Mutations in a nanobody directed at a PRD domain protein

An isoleucine on one helix of the target, a PRD domain protein from Anaerotruncus colihominis, offers a hydrophobic surface at a site built from helices and loops. The binder is a 126-residue nanobody (VHH). All structures and changes in binding described here come from computation, not from measurement.

Target sequence: MTTLDRVKNVEEKMELTPELSASVEKHVPALLEDLEREGVAFDENSGIGFISHAINLVKRLESGEKVNDLGEDVLSQLEKDALNASRKVLEPIEKAYGITLDHSELALVTIHVQAAMMKMKKA

Starting nanobody sequence: QVQLQESGGGLVQAGGSLTLSCAVSGLIDSLNAMGWFRQAPGKEREFVAAIILIIDKTYYTDSVKGRFTISRDNAKNTVFLQMNSLKPEDTAVYYCAAIRWGSPFDIFDEKEYDYWGQGTQVTVSS

Predicted starting complex, target first:
């Protein structure tokens, strides 16, 4: 099953417009593949969770909607290697939309990345 | 498959304390967050507290800050709500909920929660 196939399987449950699906399919598979290059692999369940989050991130970037503020200190509670991987793989989508993601958006991505990294250590 | 089971509800006098428990059972999957919601008679269900499990970051509705504490037992997949300085307006059915899929980006919105317990009654008498 390809990375794009995994993304499409999650999309089917979300009823996206064709325009949003095109943006999702441009950005989300690349995000997942870039994480794999950083040594971050998602299992089936955590992968569905991450892909669902990433699709909603693209939706927010398209609409201008913001996530609720998690507090300025949330980043300090995350593991540095997870945070660094997240920053690196988010750079292309930030450039595509001409924005810098706020601390809450970065934290939410990093929570998924950190959870995946922790599972890999226990495997 | 995740199943949630609340316990610890009951009748308590104003100023008293209760501890609610939420046990997680069934197929083991990664949970991103757990939360407590409550529904008072004649009111909409409202957010009380949540915890982002991987970092133990907690959030509370303003009316319970300083009185309620959400915590967890890592070994037993159990989340607790310690309720101190209880008031009659805390009377409600309290629900435990969990986010397994998607994002905890709106942990305050009940629609973000995939799994729910059946609820436990908390009654605070004057």
């Amino acid at each position: 099953m390809t990375t794009l196939d995994r993304v499409k399987n999650v999309e089917e449950k979300m009823e996206l417009t064709p325009e949003l699906s095109a943006s999702v399919e441009k950005h989300v598979p690349a995000l997942l593949e870039d994480l794999e290059r950083e040594g971050v692999a998602f299992d089936e369940n955590s992968g569905i969770g991450f892909i669902s989050h990433a699709i909603n991130l693209v939706k927010r970037l398209e609409s201008g909607e913001k996530v609720n503020d998690l507090g300025e200190d949330v980043l300090s509670q995350l593991e540095k290697d997870a945070l660094n991987a997240s920053r690196k793989v988010l750079e292309p989508i930030e450039k595509a939309y001409g924005i810098t993601l706020d601390h809450s958006e970065l934290a939410l991505v990093t929570i998924h990345v950190q959870a995946a990294m922790m599972k890999m250590k226990k495997a | 498959q995740v199943q949630l089971q609340e316990s610890g509800g009951g009748l308590v006098q104003a100023g008293g304390s209760l501890t609610l428990s939420c046990a997680v059972s069934g197929l083991i999957d990664s949970l991103n967050a757990m939360g407590w919601f409550r529904q008072a008679p004649g009111k909409e269900r409202e957010f009380v507290a949540a915890i982002i499990l991987i970092i133990d970051k907690t959030y509370y509705t303003d009316s319970v800050k300083g009185r309620f504490t959400i915590s967890r037992d890592n070994a037993k997949n159990t989340v607790f709500l310690q309720m101190n300085s209880l008031k009659p307006e805390d009377t409600a059915v309290y629900y435990c909920a969990a986010i397994r899929w998607g994002s905890p980006f709106d942990i305050f919105d009940e629609k973000e929660y995939d799994y729910w317990g059946q609820g436990t009654q908390v009654t605070v008498s004057s």

Residues are numbered sequentially along each chain, not by an antibody scheme. Initially, the binder's CDR2 lies against that isoleucine, Ile111, and reaches the target's Leu70, Asp73 and Gln77, while CDR3 meets target residues including Val67, Asn68 and Leu108. Each step mutates the working design, meaning the best binder so far, and is compared with it.

Step 1. Modeling suggests that, upon Ile52Trp in CDR2, the binder loses affinity for the target. Ile52 rests against the target's Ile111, whereas the tryptophan variant cannot be placed with confidence. The indole may be too bulky for this space. Ile52 stays.

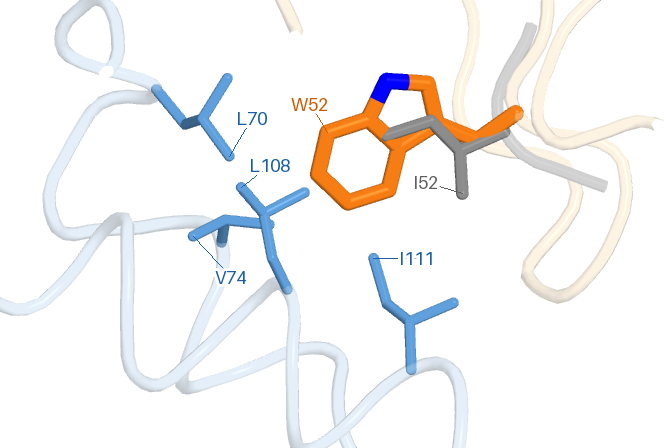
Ile52Trp near Leu70, Val74, Leu108 and Ile111, with the old side chain in gray, the new one in orange and target residues in blue. Here and below, any dashes link polar atoms that lie close in one sampled model; some don't hold up in repeat predictions, and the text doesn't count them.

Step 2. Pro104Phe in CDR3 versus the working design: the predicted advantage goes to the variant. Proline contacts the target's Leu108, while phenylalanine lies against Arg60. An aromatic ring suits the flat face and aliphatic stem of arginine, although releasing proline's constraint on the backbone could matter as much. Phe104 is carried forward.

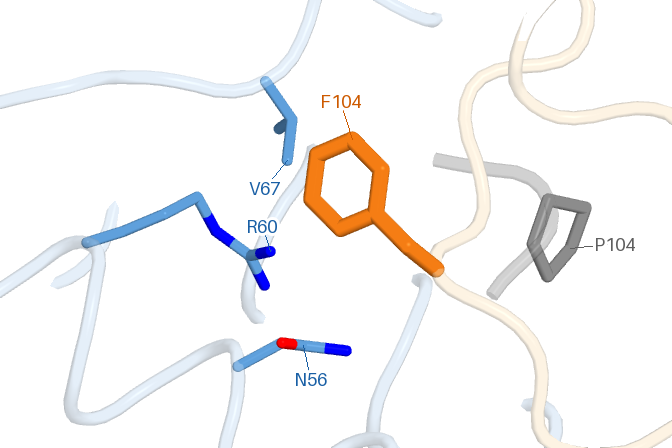
Pro104Phe with target residues Asn56, Arg60 and Val67.

Step 3. Due to Gly102Lys and Asp106Ile, both in CDR3, the predicted interaction is severely undermined. Gly102 only grazes the target's Gly49, Ser52, His53 and His112, while Asp106 hydrogen-bonds to its Asn68. The variant has no reliable placement. Isoleucine cannot supply that side-chain bond and lysine adds a charge near the target surface, but their effects cannot be separated. Neither is kept.

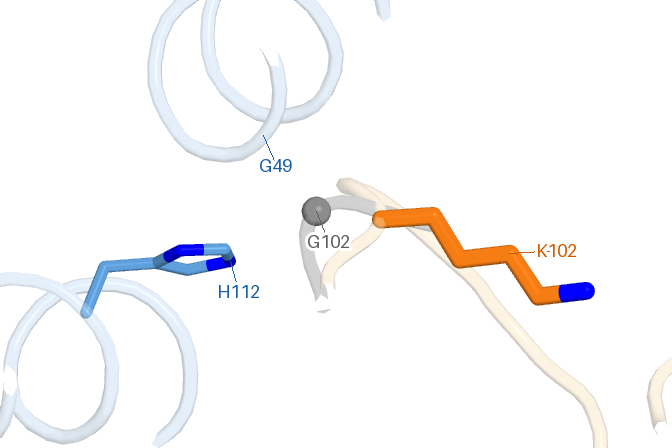
Gly102Lys with target residues Gly49 and His112.

Step 4. In terms of predicted binding, Tyr59Phe in CDR2 with Asp106Ser in CDR3 is a large setback. The binder's Tyr59 both packs against the target's Leu70 and hydrogen-bonds to its backbone. Phenylalanine lacks the hydroxyl, and serine may be too short to replace aspartate at the target's Asn68. No dependable complex emerges, and either mutation could be responsible. Both are discarded.

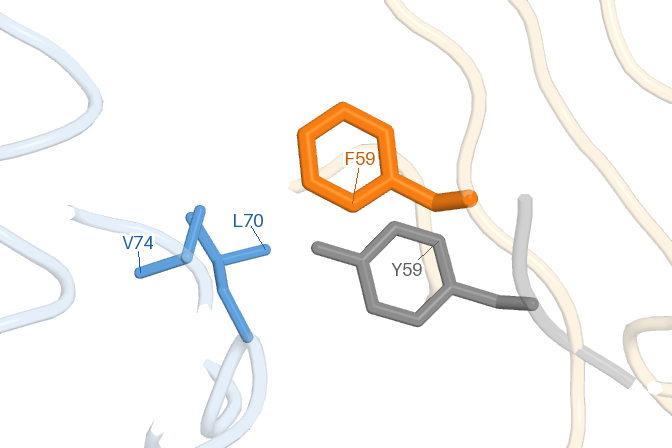
Tyr59Phe with target residues Leu70 and Val74.

Step 5. Modeling suggests that, upon Ile52Thr in CDR2 and Ile107Asn in CDR3, the binder loses much of its affinity. These isoleucines cover the target's Ile111 and Leu70, respectively, and the variant's position on the target is uncertain. Polar side chains are probably poor partners for these hydrophobic residues, though the share of each mutation is unknown. Both isoleucines remain.

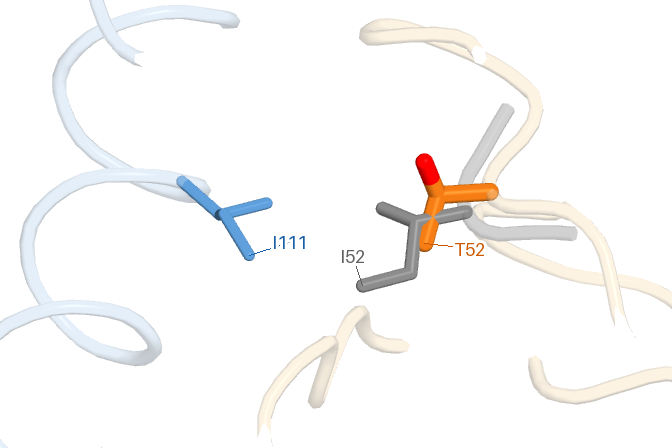
Ile52Thr with the target's Ile111.

Step 6. Ile55Met plus Tyr59Leu, both in CDR2, versus the working design: the prediction strongly favors the working design. Ile55 sits against the target's Gln77 and Leu78, and Tyr59 holds Leu70. Methionine trades a branched side chain for a flexible one, and leucine gives up both ring and hydroxyl. The variant cannot be confidently positioned, the cause cannot be assigned to either alone, and the pair is dropped.

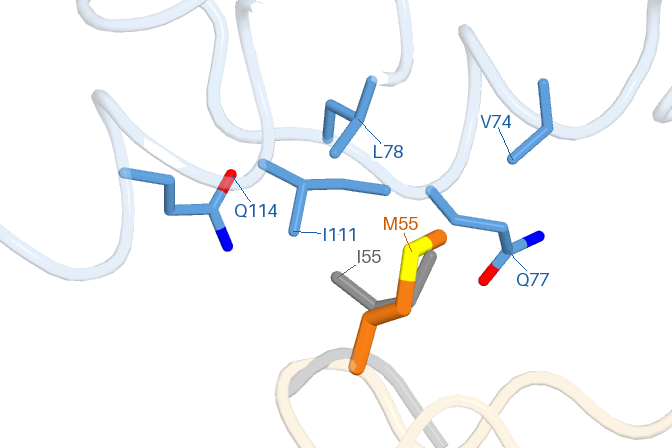
Ile55Met with target residues Val74, Gln77, Leu78, Ile111 and Gln114.

Step 7. Due to Asn32Met in CDR1, the predicted interaction is greatly reinforced. Asparagine hardly reaches the target's Ile111 and His112, whereas methionine packs against both. A longer, nonpolar side chain plausibly fills a gap over this helix and avoids burying an amide beside isoleucine. Met32 joins the working design.

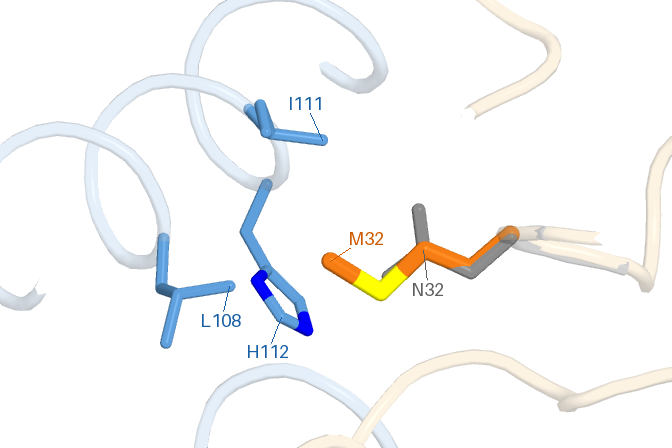
Asn32Met with target residues Leu108, Ile111 and His112.

Step 8. In terms of predicted binding, Trp101Leu in CDR3 is a decline from the working design. Tryptophan now spans the target's Ile111, His112 and Ala115, but leucine reaches only Ala115. The broad indole seems to cover helix surface that leucine cannot, and contact gained between the binder's Ile107 and the target's Leu70 does not compensate. Trp101 is retained.

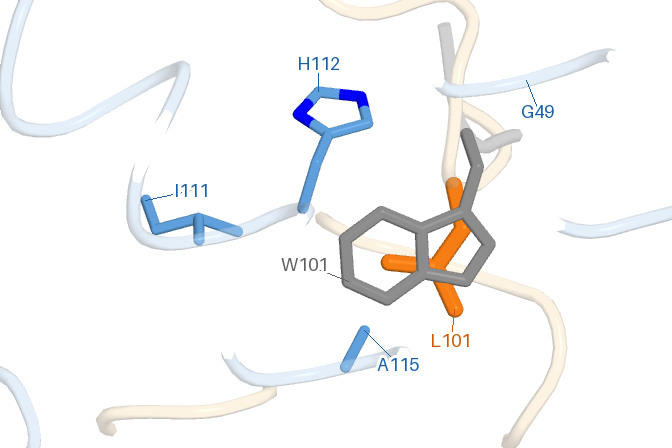
Trp101Leu with target residues Gly49, Ile111, His112 and Ala115.

Step 9. Modeling suggests that, upon Ile52Val, the binder's affinity falls sharply. Just one carbon smaller, valine scarcely meets the target's Ile111. CDR3 also changes: Gly102 loses a backbone hydrogen bond to the target's His112, Phe104 leaves Leu108, and Phe105 moves from Arg60 to Leu108. Taken with the tryptophan result, this implies a close size requirement at position 52. Isoleucine stays.

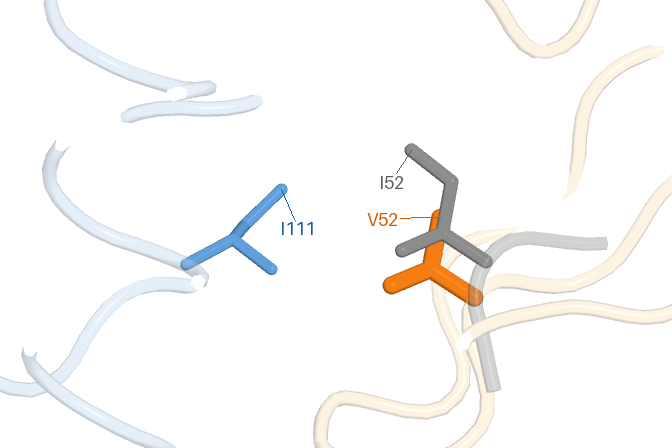
Ile52Val with the target's Ile111.

Step 10. Ile55Lys versus the working design: a wide predicted advantage to the working design. Ile55 packs against the target's Gln77 and Leu78, and its backbone hydrogen-bonds to Gln77. With lysine, no trustworthy arrangement is found. A long, charged side chain probably fits this partly hydrophobic spot less well than a branched aliphatic one. The mutation is dropped.

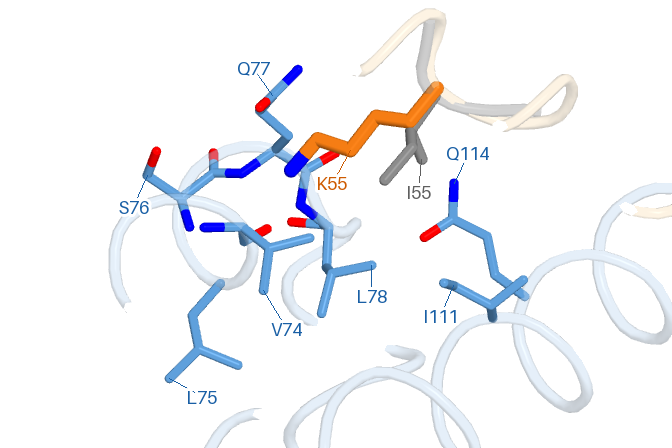
Ile55Lys with target residues including Val74, Gln77, Leu78, Ile111 and Gln114.

Step 11. Due to Ile54Tyr in CDR2, the modeled interaction is badly weakened. Isoleucine contacts the target's Gln114, Ala115 and Met118, and tyrosine keeps only the latter two. In addition, the binder's Trp101 loses Ile111 and its Gly102 loses the bond to His112. The larger ring may prevent the neighboring CDR3 from seating on the helix. Ile54 is kept.

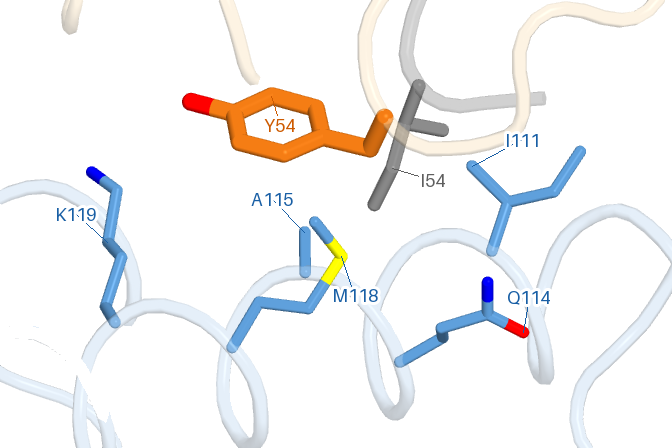
Ile54Tyr with target residues Ile111, Gln114, Ala115, Met118 and Lys119.

Step 12. In terms of predicted binding, Ile54Gly falls far behind the working design. Glycine removes the side chain that covers the target's Gln114, Ala115 and Met118, and the complex is no longer modeled with confidence. Since both enlarging and removing it are costly, this position appears to need a medium-sized hydrophobic group. Ile54 again remains.

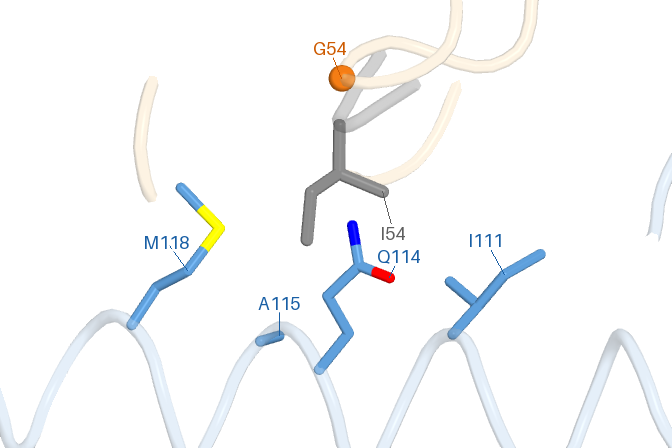
Ile54Gly with target residues Ile111, Gln114, Ala115 and Met118.

Step 13. Modeling suggests that, upon Gly102Gln, the binder roughly retains its affinity. Glycine's backbone hydrogen bonds to the target's Ser52 and His112 give way to glutamine packing against Ile48. The binder's Phe104 gains a backbone bond to the target's His53, while Met32 loses touch with His112. Gains and losses seem to cancel, so a side chain can be accommodated here. Without a clear benefit, Gly102 stays.

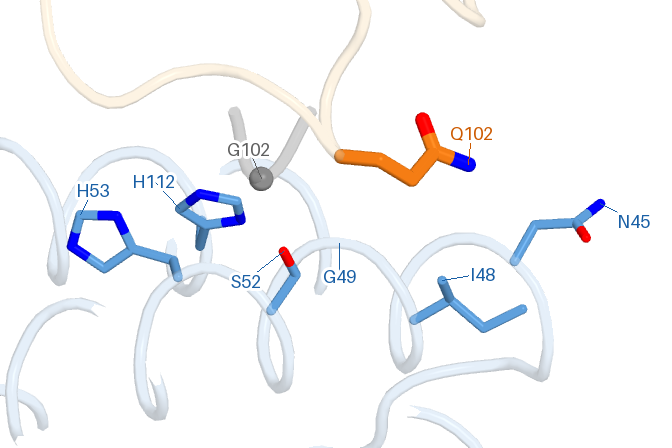
Gly102Gln with target residues Asn45, Ile48, Gly49, Ser52, His53 and His112.

Step 14. Asp56Gly in CDR2 plus Phe104Gly in CDR3 versus the working design: the variant has the predicted advantage. Position 56 only brushes the target's Gln77 before and after. Phe104, by now against the target's Leu70 and Leu108, is replaced by a residue with no persistent contact. The binder's Ile107 gains Leu70, and its Ile55 loses packing with Gln77. These contacts do not explain the gain; greater backbone freedom in either loop is one possibility. Both glycines are carried forward.

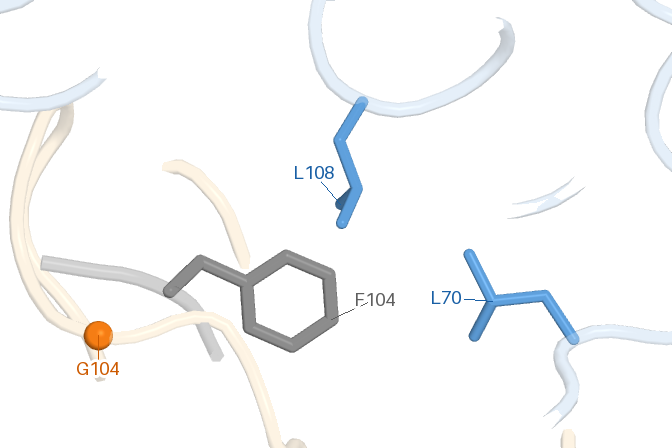
Phe104Gly with target residues Leu70 and Leu108.

Step 15. Due to Phe105Ile and Ile107Leu in CDR3, the predicted interaction is reinforced. Phe105 contacts the target's Leu108, whereas Ile105 reaches Arg60 and Val67 as well. Leu107 packs against the target's Leu70 as isoleucine does. The branched side chain at 105 may nest better between helices and loop, but neither mutation is tested alone. Both are adopted.

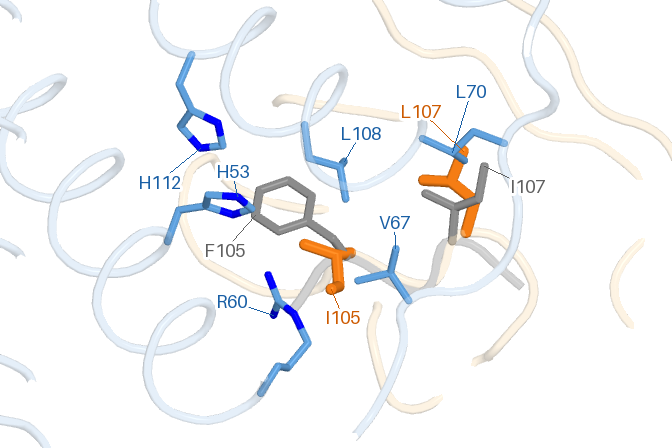
Phe105Ile and Ile107Leu with target residues His53, Arg60, Val67, Leu70, Leu108 and His112.

Step 16. In terms of predicted binding, Asp106Thr is a loss relative to the working design. Threonine still touches the target's Asn68 but lacks aspartate's hydrogen bond to it, and the binder's Met32 and Ile55 both lose contact with Ile111. The bond may therefore help position the binder as a whole. Asp106 is retained.

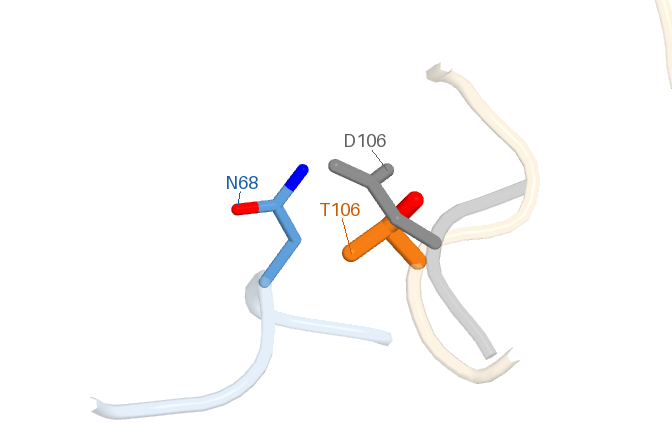
Asp106Thr with the target's Asn68.

Step 17. Modeling suggests that, upon Asp106Asn, affinity is essentially unchanged. Asparagine, similar in shape to aspartate, stays against the target's Asn68 and hydrogen-bonds to its backbone. Set beside threonine, this suggests that a suitably placed polar group matters more than negative charge. The working design keeps Asp106.

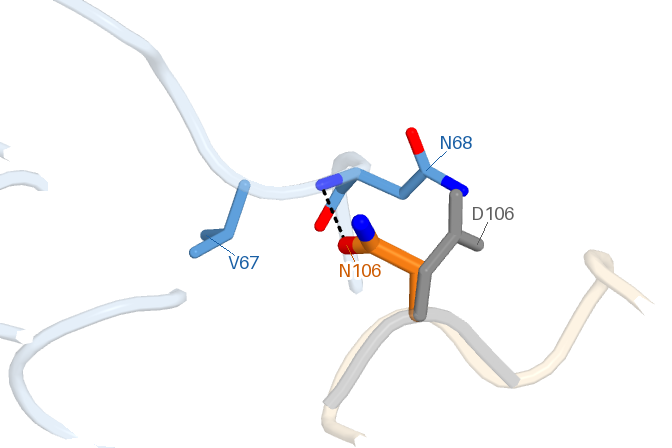
Asp106Asn with target residues Val67 and Asn68.

Step 18. Tyr59His versus the working design: the prediction heavily favors the working design. Histidine preserves the hydrogen bond to the backbone of the target's Leu70 but not the packing against it, and the binder's Ile52 shifts from Ile111 to Leu70. The bond alone appears insufficient. Tyrosine may be favored because it combines a larger ring with a hydroxyl, which phenylalanine and leucine lack. Tyr59 stays.

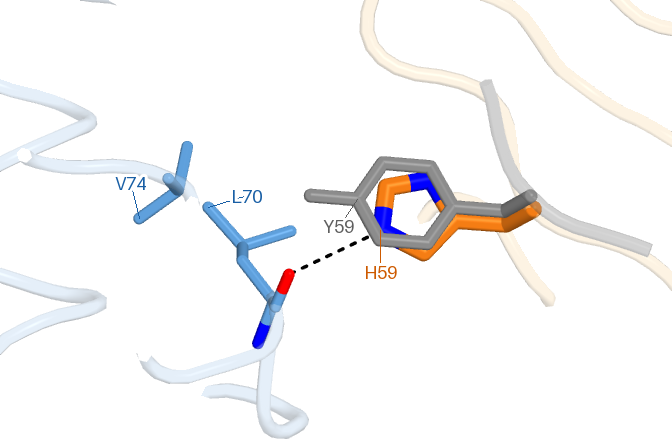
Tyr59His with target residues Leu70 and Val74.

The best design overall comes from step 15 and differs from the start by Asn32Met, Asp56Gly, Pro104Gly, Phe105Ile and Ile107Leu. It is predicted to bind far better than the starting nanobody, and its interface is modeled with confidence.

Final sequence: QVQLQESGGGLVQAGGSLTLSCAVSGLIDSLMAMGWFRQAPGKEREFVAAIILIIGKTYYTDSVKGRFTISRDNAKNTVFLQMNSLKPEDTAVYYCAAIRWGSGIDLFDEKEYDYWGQGTQVTVSS

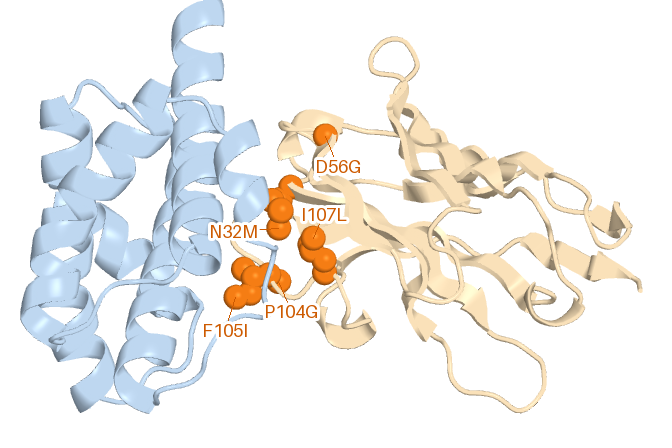
The final complex, with the target in pale blue, the binder in pale orange and side chains that differ from the start as orange spheres.

For this target, the predictions favor close hydrophobic coverage of the helix bearing Ile111, His112 and Ala115. The binder provides it through a flexible methionine at 32, a broad tryptophan at 101 and isoleucines at 52, 54 and 55, the last also reaching the target's Leu78. At the target's Val67 to Leu70 loop, they favor tyrosine at binder position 59 for both packing and hydrogen bonding, and aspartate or asparagine at 106 to engage Asn68. Aliphatic residues at 105 and 107 and glycines at 56 and 104 are favored as pairs, while 102 accepts glycine or glutamine. The binder's Lys57 forms a salt bridge with the target's Asp73 and its Phe108 rests on Asn68, though neither is varied. The predictions argue against enlarging or shrinking the binder's Ile52 and Ile54, placing lysine at 55, reducing the rings at 59 and 101, or giving up the hydrogen bond at 106.